# Fitting an antibody to a helix and a strand edge

This site, on a cytoplasmic protein from Gammaproteobacteria, asks for several kinds of chemistry at once. A helix carries the acidic Glu31 and Glu34 beside small and hydrophobic residues, a neighbouring strand offers backbone hydrogen bonds, and a loop adds the basic Arg73. All structures and effects described here come from computation, and none has been measured.

Target: MSMYRLVVRRHGRLLGHFDTDVPGALAVVQEIAELLAGGESIELSLQAAEDERRWLETGPDGMRVIGREPIFRTLS

Starting antibody Fv: VH: QVQLQESGPGLVKPSETLSLTCTVSGFSISGYQWSWIRQPPGKGLEWIGYIKGSGNTNFHSPLKSRVTISVDTSKNQFSLKLSSVTAADTAVYYCAKLSVKLVVNSPGVFVIDYWGQGTLVTVSS VL: DIQMTQSPSSLSASVGDRVTITCRASENISNKLAWYQQKQGKAPKLLLYAADTLEDGVPSRFSGSGSGTDYTLTISSLQPEDFATYFCQHTLSLPYTFGQGTKLEIK

In silico complex, binder last:
């Protein structure tokens, strides 16, 4: 299941990001981007999570995954 | 099914005001950005300007002293007024939707992805 | 204002030819460039954006390249339906100006 991040900057300053993995996540990101677009100094960038970080635990029944975190590519 | 349709008089007398309306279906006008572009017969495309559909933002145009662009959200329409027209203002006038395109790991870019059919406005006595 | 200069102004070519149209901006536009196709009597249609990205539904024979001030549109194998006028447009800053157009005629 893909996760997307919309990164929002103004004059090169990071304002924040909007993350989503709901069904149709790409269409949702596009909708948010259109609402933000038209601001004269607003810069929008799309990232996709292609990988994840996992935390593992060793117990009596062997290894299990105890957490997951998406990894987004750093923008150049 | 998104549609943009220009309407207004096809003939305008010199020194009067050219007035066009674009009716939008398939999108709420207040959520997006809208543009006017014109094309004199046999010539290239000329950007006129744009307006944010919320009505809260300004626009800019190369013709700026003569141009007003406005929004009527209750009718889902936006309009162009061009004052003090001359024969040089004879053109096909297009209304259009200005959209952002997203490319993964790149900055988004603006494009015009929806155009009206265009309407010819002739300035003549 | 940023000026966009297209070359050539007109061009004739045969079906199957490779065709290249150029667009030069008066300053660096950082790949904020779109290409449009306009058939006689019709509104323009978006072909490419971000200099090299095809719009959905556009045939793969169309491609774009370039950076900075110099950009090209290439049709790798010309088809009869490609007879049209082609425009570039920048969207770096207002006003979002167009090139003067390139008329492509099929021999």
């Amino acid at each position: 299941m893909s996760m997307y991040r919309l990164v929002v900057r103004r004059h090169g300053r990071l304002l924040g990001h909007f993350d989503t993995d709901v069904p149709g996540a790409l269409a949702v990101v596009q909708e948010i981007a259109e609402l933000l677009a038209g601001g004269e100094s607003i810069e929008l960038s799309l990232q996709a999570a292609e990988d994840e970080r996992r935390w593992l635990e060793t117990g009596p029944d062997g290894m299990r995954v105890i957490g997951r975190e998406p990894i987004f590519r750093t923008l150049s | 099914q998104v549609q943009l349709q220009e309407s207004g008089p096809g003939l305008v007398k010199p020194s009067e005001t050219l007035s066009l309306t674009c009716t939008v279906s398939g999108f709420s006008i207040s959520g997006y950005q809208w543009s006017w572009i014109r094309q004199p017969p046999g010539k290239g495309l000329e950007w006129i300007g744009y307006i944010k559909g919320s009505g809260n933002t300004n626009f800019h145009s190369p013709l700026k002293s003569r141009v007003t662009i406005s929004v009527d959200t209750s009718k889902n329409q936006f309009s162009l007024k061009l004052s003090s027209v001359t024969a040089a203002d004879t053109a096909v006038y297009y209304c259009a939707k200005l959209s952002v395109k997203l490319v993964v790991n790149s900055p988004g870019v603006f494009v015009i992805d929806y155009w009206g059919q265009g309407t010819l406005v002739t300035v003549s006595s | 204002d940023i000026q966009m200069t297209q070359s050539p102004s007109s061009l004739s070519a045969s079906v199957g030819d490779r065709v290249t149209i150029t667009c030069r901006a008066s300053e660096n536009i950082s790949n904020k460039l779109a290409w449009y196709q306009q058939k006689q009597g019709k509104a323009p249609k978006l072909l490419l954006y971000a200099a090299d990205t095809l719009e959905d539904g556009v045939p793969s024979r169309f491609s774009g390249s370039g950076s900075g001030t110099d950009y090209t549109l290439t049709i790798s194998s010309l088809q009869p339906e490609d007879f049209a006028t082609y425009f570039c447009q920048h969207t770096l800053s207002l006003p979002y100006t167009f090139g003067q157009g390139t008329k492509l005629e099929i021999k």

Heavy-chain residues are prefixed H:, light-chain residues L:, and target residues have no prefix. Numbering is sequential along each chain. Each mutant is built on, and compared with, the incumbent, the best design so far.

## H:S99G, H:V100A and H:L102P

In CDR-H3, H:Ser99 grazes Glu34, while H:Val100 lies against the helix and hydrogen-bonds through its backbone to Gln30 and Glu34. H:Leu102 nestles among Leu6, Val29, Ala33 and Leu46.

This mutant is predicted to be less able to bind, and cannot be placed reliably on the target. Lost packing and altered loop geometry are both plausible causes.

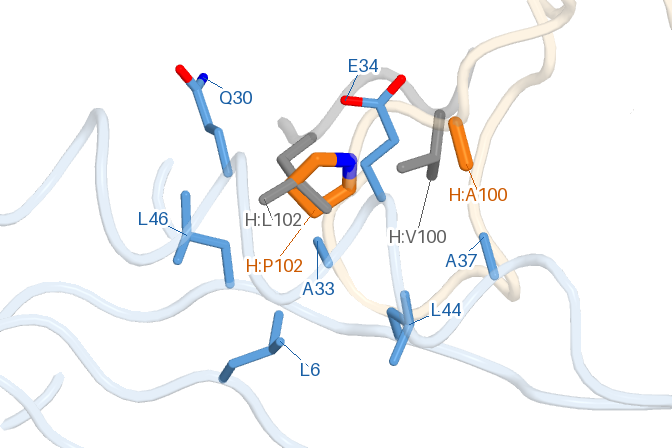
H:L102P and H:V100A near Ala33, Glu34 and Leu46, with old side chains gray, new ones orange and target residues blue. Only one of the repeated predictions is pictured each time, with dashes for its possible hydrogen bonds; the text goes by what most predictions agree on, which may be fewer bonds.

## H:L102I, H:V104Y and H:F110W

H:Leu102 bridges helix and strand, H:Val104 touches Leu46, and H:Phe110 covers Ala37.

The prediction is a regression from the incumbent, again without a dependable binding mode. Isoleucine's branching may fit poorly, though either larger aromatic could also be responsible.

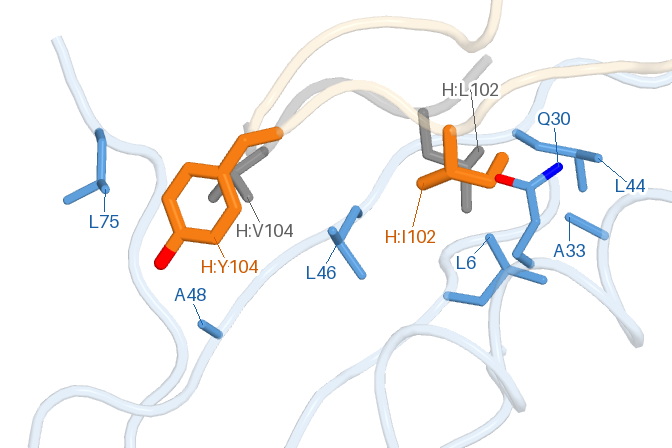
H:L102I and H:V104Y near Leu6, Ala33 and Leu46.

## H:Y32H, H:K97Y and H:V104Y

H:Tyr32 rests on Glu34, which H:Lys97 only brushes, and H:Val104 meets Leu46.

Given these replacements, the antibody is expected to bind no differently, so the incumbent stays. H:His32 loses most of its contact, but H:Tyr97 hydrogen-bonds to Glu34 and H:Tyr104 reaches both Leu46 and Gln47. Gains and losses may cancel, and position 104 apparently has room for a ring.

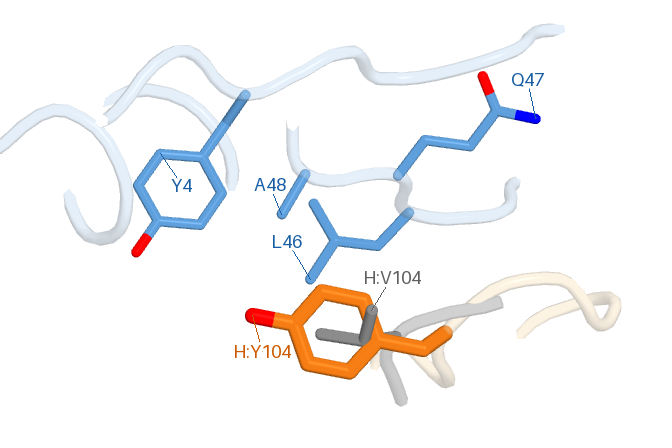
H:V104Y beside Leu46, Gln47 and Ala48.

## H:K52H and H:G108A

H:Lys52, in CDR-H2, skims Gly38 and Gly39. H:Gly108 pairs its backbone with that of Leu44.

Following these replacements, the complex shows improved predicted binding, and both are carried forward. H:His52 lies on Gly38 and hydrogen-bonds to the Glu34 backbone, while H:Ala108 adds packing against Leu44. H:Asn56 also finds the Gly38 backbone. These gains seem to outweigh some packing lost elsewhere.

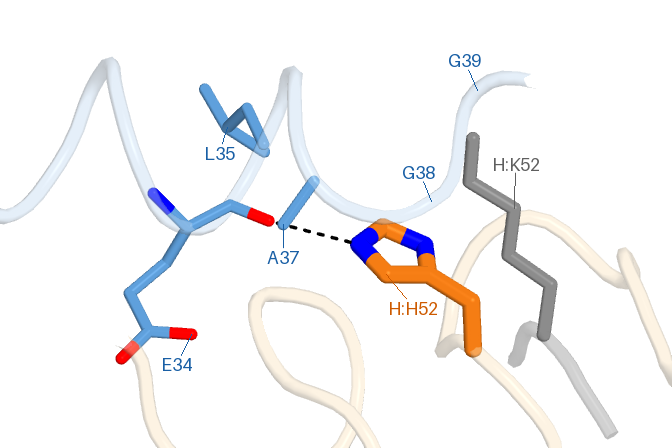
H:K52H beside Glu34, Gly38 and Gly39.

## H:H52R, H:V104E and H:N105D

H:His52 holds the end of the helix, and H:Val104 now touches Ala48. H:Asn105 pairs with the Leu46 backbone and contacts Leu75.

This mutant is expected to bind about as well and is not adopted. H:Arg52 loses its hydrogen bond, H:Glu104 makes little contact, and H:Asp105 retains only the backbone pairing. Recovered packing by H:Val100 and H:Leu102 may compensate.

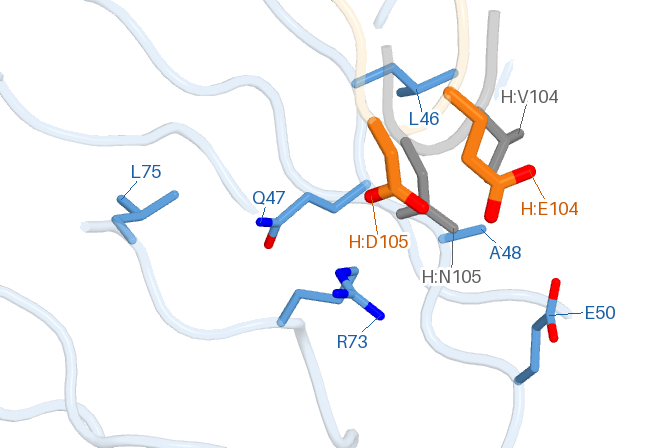
H:N105D and H:V104E near Leu46, Ala48 and Arg73.

## H:G31Y, H:L98G and H:L102N

H:Gly31, in CDR-H1, and H:Leu98 are marginal neighbours of Glu34. H:Leu102 sits against Val29, Gln30, Ala33 and Leu46.

The forecast is a large step back, with no trustworthy placement. Burying a polar amide among hydrophobic residues is a likely cost, although the other replacements may contribute.

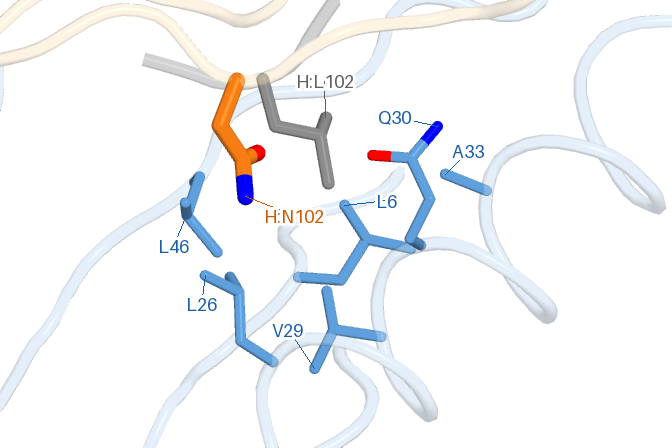
H:L102N, laid onto the earlier design's pose, among Val29, Ala33 and Leu46.

## H:G31R and H:V103I

H:Gly31 makes only glancing contact with Glu34 and Leu35, as H:Val103 does with Leu46.

With this pair the antibody is predicted to bind better, and it becomes the incumbent. H:Arg31 forms a salt bridge with Glu31 and lies against Leu35, whereas H:Ile103 stays peripheral. The charge pair is the more probable explanation.

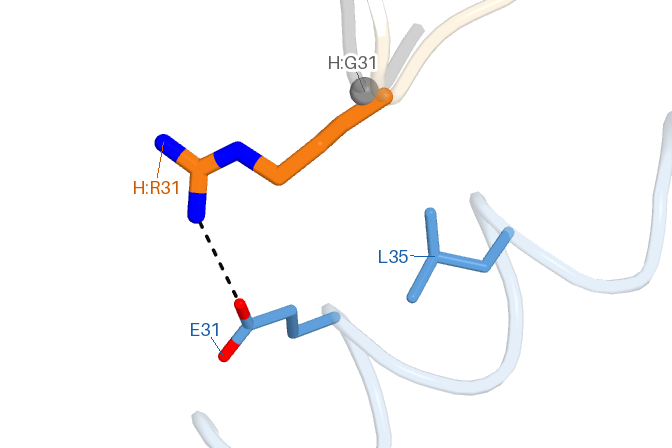
H:G31R beside Glu31 and Leu35.

## H:I103V, H:N105D and H:F110W

H:Ile103 skims Leu46, H:Asn105 pairs with its backbone and now leans on Arg73, and H:Phe110 covers Ala37.

The modelled complex shows impaired binding, so the incumbent stands. H:Asp105 gains a salt bridge to Arg73 and H:Trp110 still covers Ala37, but H:Gln33 loses its packing there and H:His52 its hydrogen bond. The bulkier tryptophan may displace these neighbours.

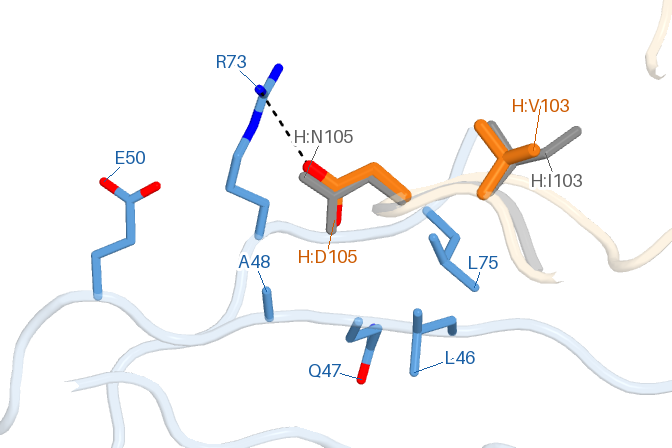
H:N105D and H:I103V near Leu46 and Arg73.

## H:P107D, H:F110Q and L:T53I

H:Pro107 grazes Leu44 and Ser45, H:Phe110 rests on Ala37, and L:Thr53 has no persistent target contact.

This mutant is predicted to bind better, and all three replacements are kept. H:Asp107 and H:Gln110 hardly touch the target, and L:Ile53 remains out of steady contact. H:Asn105 gains a hydrogen bond to the Ala48 backbone, while H:Leu102 slips off Leu46. The loop may settle differently, but the contacts offer no clear explanation.

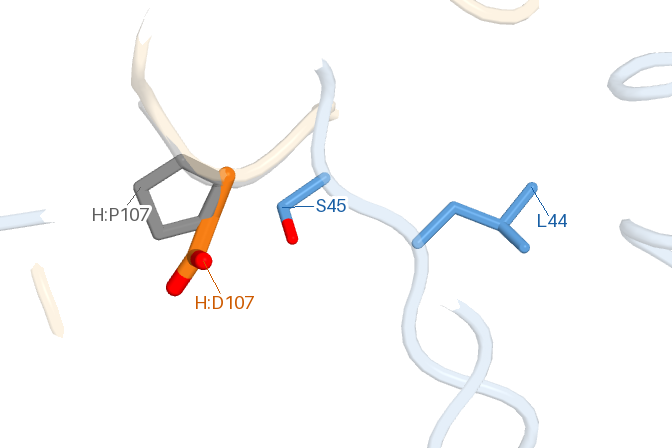
H:P107D beside Leu44 and Ser45.

## H:V100Y and H:Q110L

H:Val100 sits on Ala33 and Glu34, with backbone bonds to Gln30 and Glu34. H:Gln110 just reaches Ala37.

The prediction falls far below the incumbent. H:Tyr100 keeps those bonds and extends to Ala37 and Leu44, but H:Leu102 loses Ala33 and H:Leu110 drifts out of contact. The ring may wedge the loop out of position despite touching more of the target.

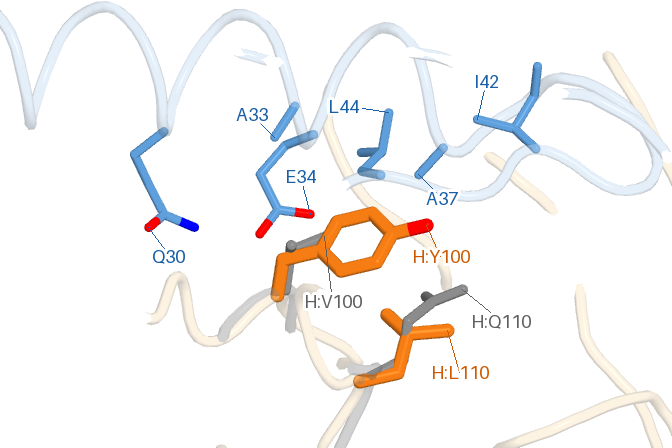
H:V100Y and H:Q110L near Ala33, Ala37 and Leu44.

## H:R31K and H:L98G

H:Arg31 lies against Glu31 in a salt bridge, and H:Leu98 brushes Glu34.

With these replacements, predicted binding is much the same, and the incumbent remains. H:Lys31 preserves the bridge and H:Gly98 stays marginal, while H:Gln33, H:Asn56 and H:Ser99 gain hydrogen bonds. Either positive side chain seems able to serve at 31.

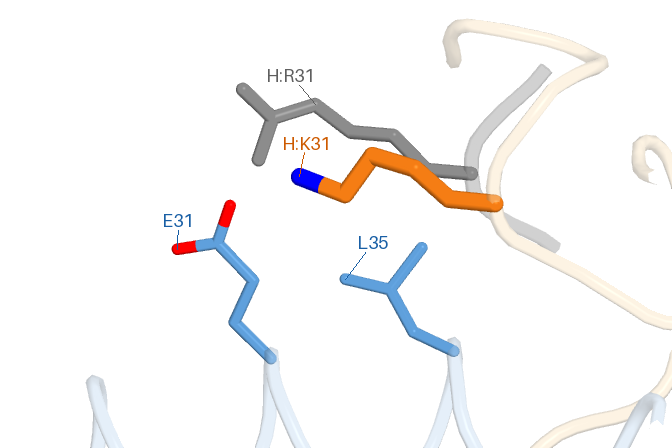
H:R31K beside Glu31 and Leu35.

## H:R31K, H:Q33W and H:H52E

H:Arg31 pairs with Glu31, H:Gln33 lies over Ala37 and Gly38, and H:His52 contacts Gly38 and the Glu34 backbone.

The computed complex shows severely impaired binding, and the mutant is dropped. H:Trp33 takes up contacts with Gly38 and the Glu34 backbone, but H:Glu52 disengages and H:Lys31 misses Glu31. Since lysine was tolerated before, I suspect crowding by tryptophan or repulsion between the new glutamate and the acidic helix.

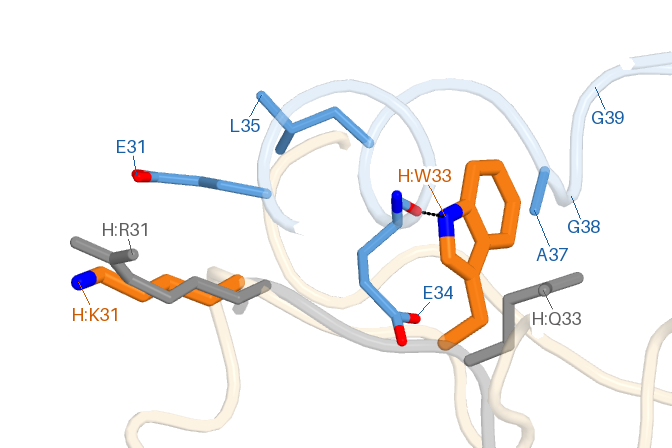
H:Q33W and H:R31K near Glu31, Glu34 and Gly38.

## H:L98V and H:S106R

H:Leu98 skims Glu34, and H:Ser106 shares a backbone hydrogen bond with Leu46.

This mutant is expected to be just as able to bind, leaving the incumbent in place. H:Val98 remains peripheral. H:Arg106 gives up the backbone bond and H:Asn105 loses its bond to Ala48, perhaps balanced by the return of H:Leu102 to Leu46.

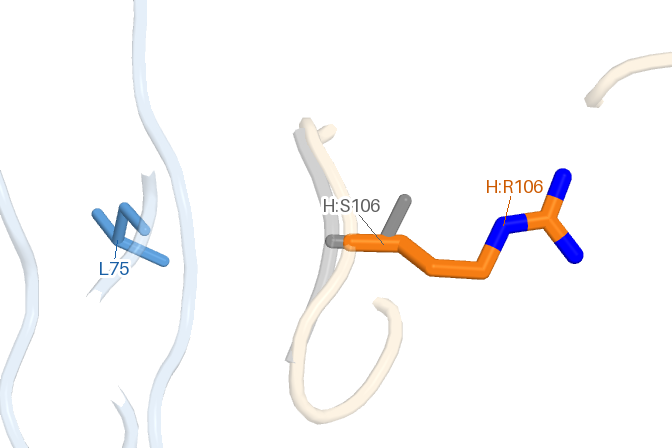
H:S106R shown with Leu75.

## H:Q33R, H:H52F and H:N105D

H:Gln33 and H:His52 both lie over Gly38, with the histidine bonded to the Glu34 backbone. H:Asn105 bonds to the Leu46 and Ala48 backbones and touches Arg73.

The forecast is an improvement, and this mutant becomes the incumbent. H:Arg33 forms a salt bridge with Glu34, and H:Phe52 trades a hydrogen bond for packing on Leu35. H:Asp105 adds a bridge to Arg73, and H:Asp107 now bonds to Ser45. Aspartate 105 also appeared in a neutral mutant and a poorer one, so its partners at 33 and 52 probably matter.

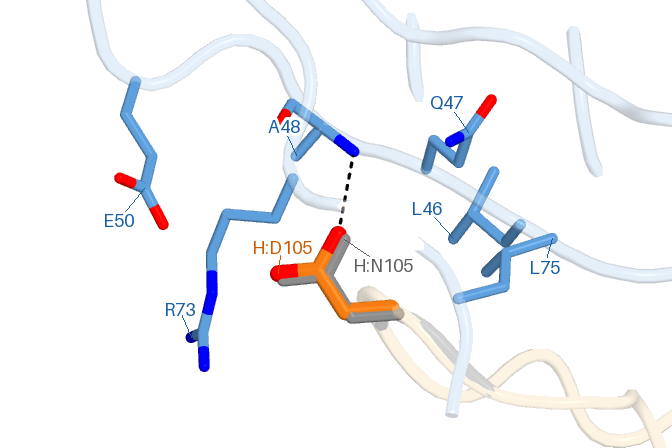
H:N105D beside Leu46, Ala48 and Arg73.

## H:R31A, H:I103L and H:A108F

H:Arg31 pairs with Glu31, H:Ile103 grazes Leu46, and H:Ala108 both packs against Leu44 and bonds to its backbone.

Given these replacements, the antibody is predicted to bind worse, so they are discarded. H:Leu103 gains a backbone bond to Leu46 and H:Phe108 reaches Ala37, but the Glu31 bridge disappears and H:Asp107 approaches the like-charged Glu43. Both electrostatic changes could contribute.

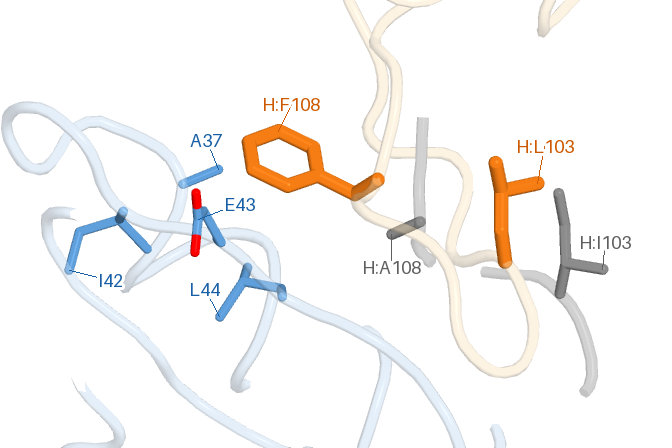
H:A108F and H:I103L near Ala37, Glu43 and Leu44.

## What the target asks of a binder

The best design carries H:G31R, H:Q33R, H:K52F, H:V103I, H:N105D, H:P107D, H:G108A, H:F110Q and L:T53I. It is predicted to bind far better than the starting antibody, through a confidently modelled interface.

Final design: VH: QVQLQESGPGLVKPSETLSLTCTVSGFSISRYRWSWIRQPPGKGLEWIGYIFGSGNTNFHSPLKSRVTISVDTSKNQFSLKLSSVTAADTAVYYCAKLSVKLIVDSDAVQVIDYWGQGTLVTVSS VL: DIQMTQSPSSLSASVGDRVTITCRASENISNKLAWYQQKQGKAPKLLLYAADILEDGVPSRFSGSGSGTDYTLTISSLQPEDFATYFCQHTLSLPYTFGQGTKLEIK

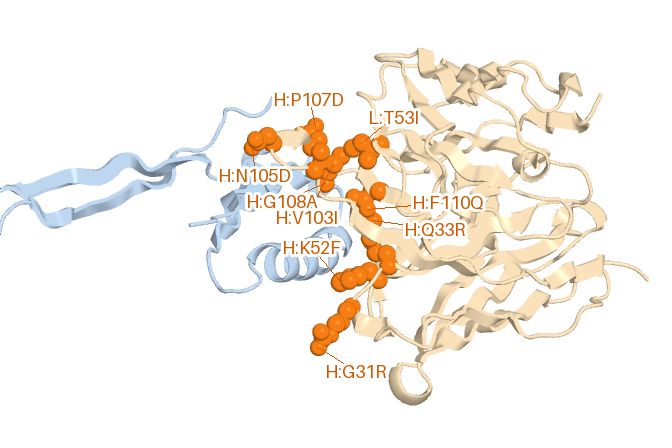
The final complex, with the target pale blue, the antibody pale orange and side chains that differ from the start as orange spheres.

Along the helix, the predictions favor positive charges at H:31 and H:33, facing Glu31 and Glu34, and an uncharged ring at H:52 over Gly38. They favor compact hydrophobic side chains in CDR-H3: valine at H:100 on Ala33, and leucine at H:102 between helix and strand. Along the strand, they favor backbone pairing from H:105, H:106 and H:108 to Leu46 and Leu44, with alanine at H:108 and, in the right company, aspartate at H:105 opposite Arg73.

The predictions argue against replacing H:Leu102, since every mutant that does so loses a reliable placement. They also disfavor large aromatics at H:33, H:100 and H:108, tryptophan at H:110, and an acid at H:52. Each was tested alongside other replacements, so these cautions remain inferences.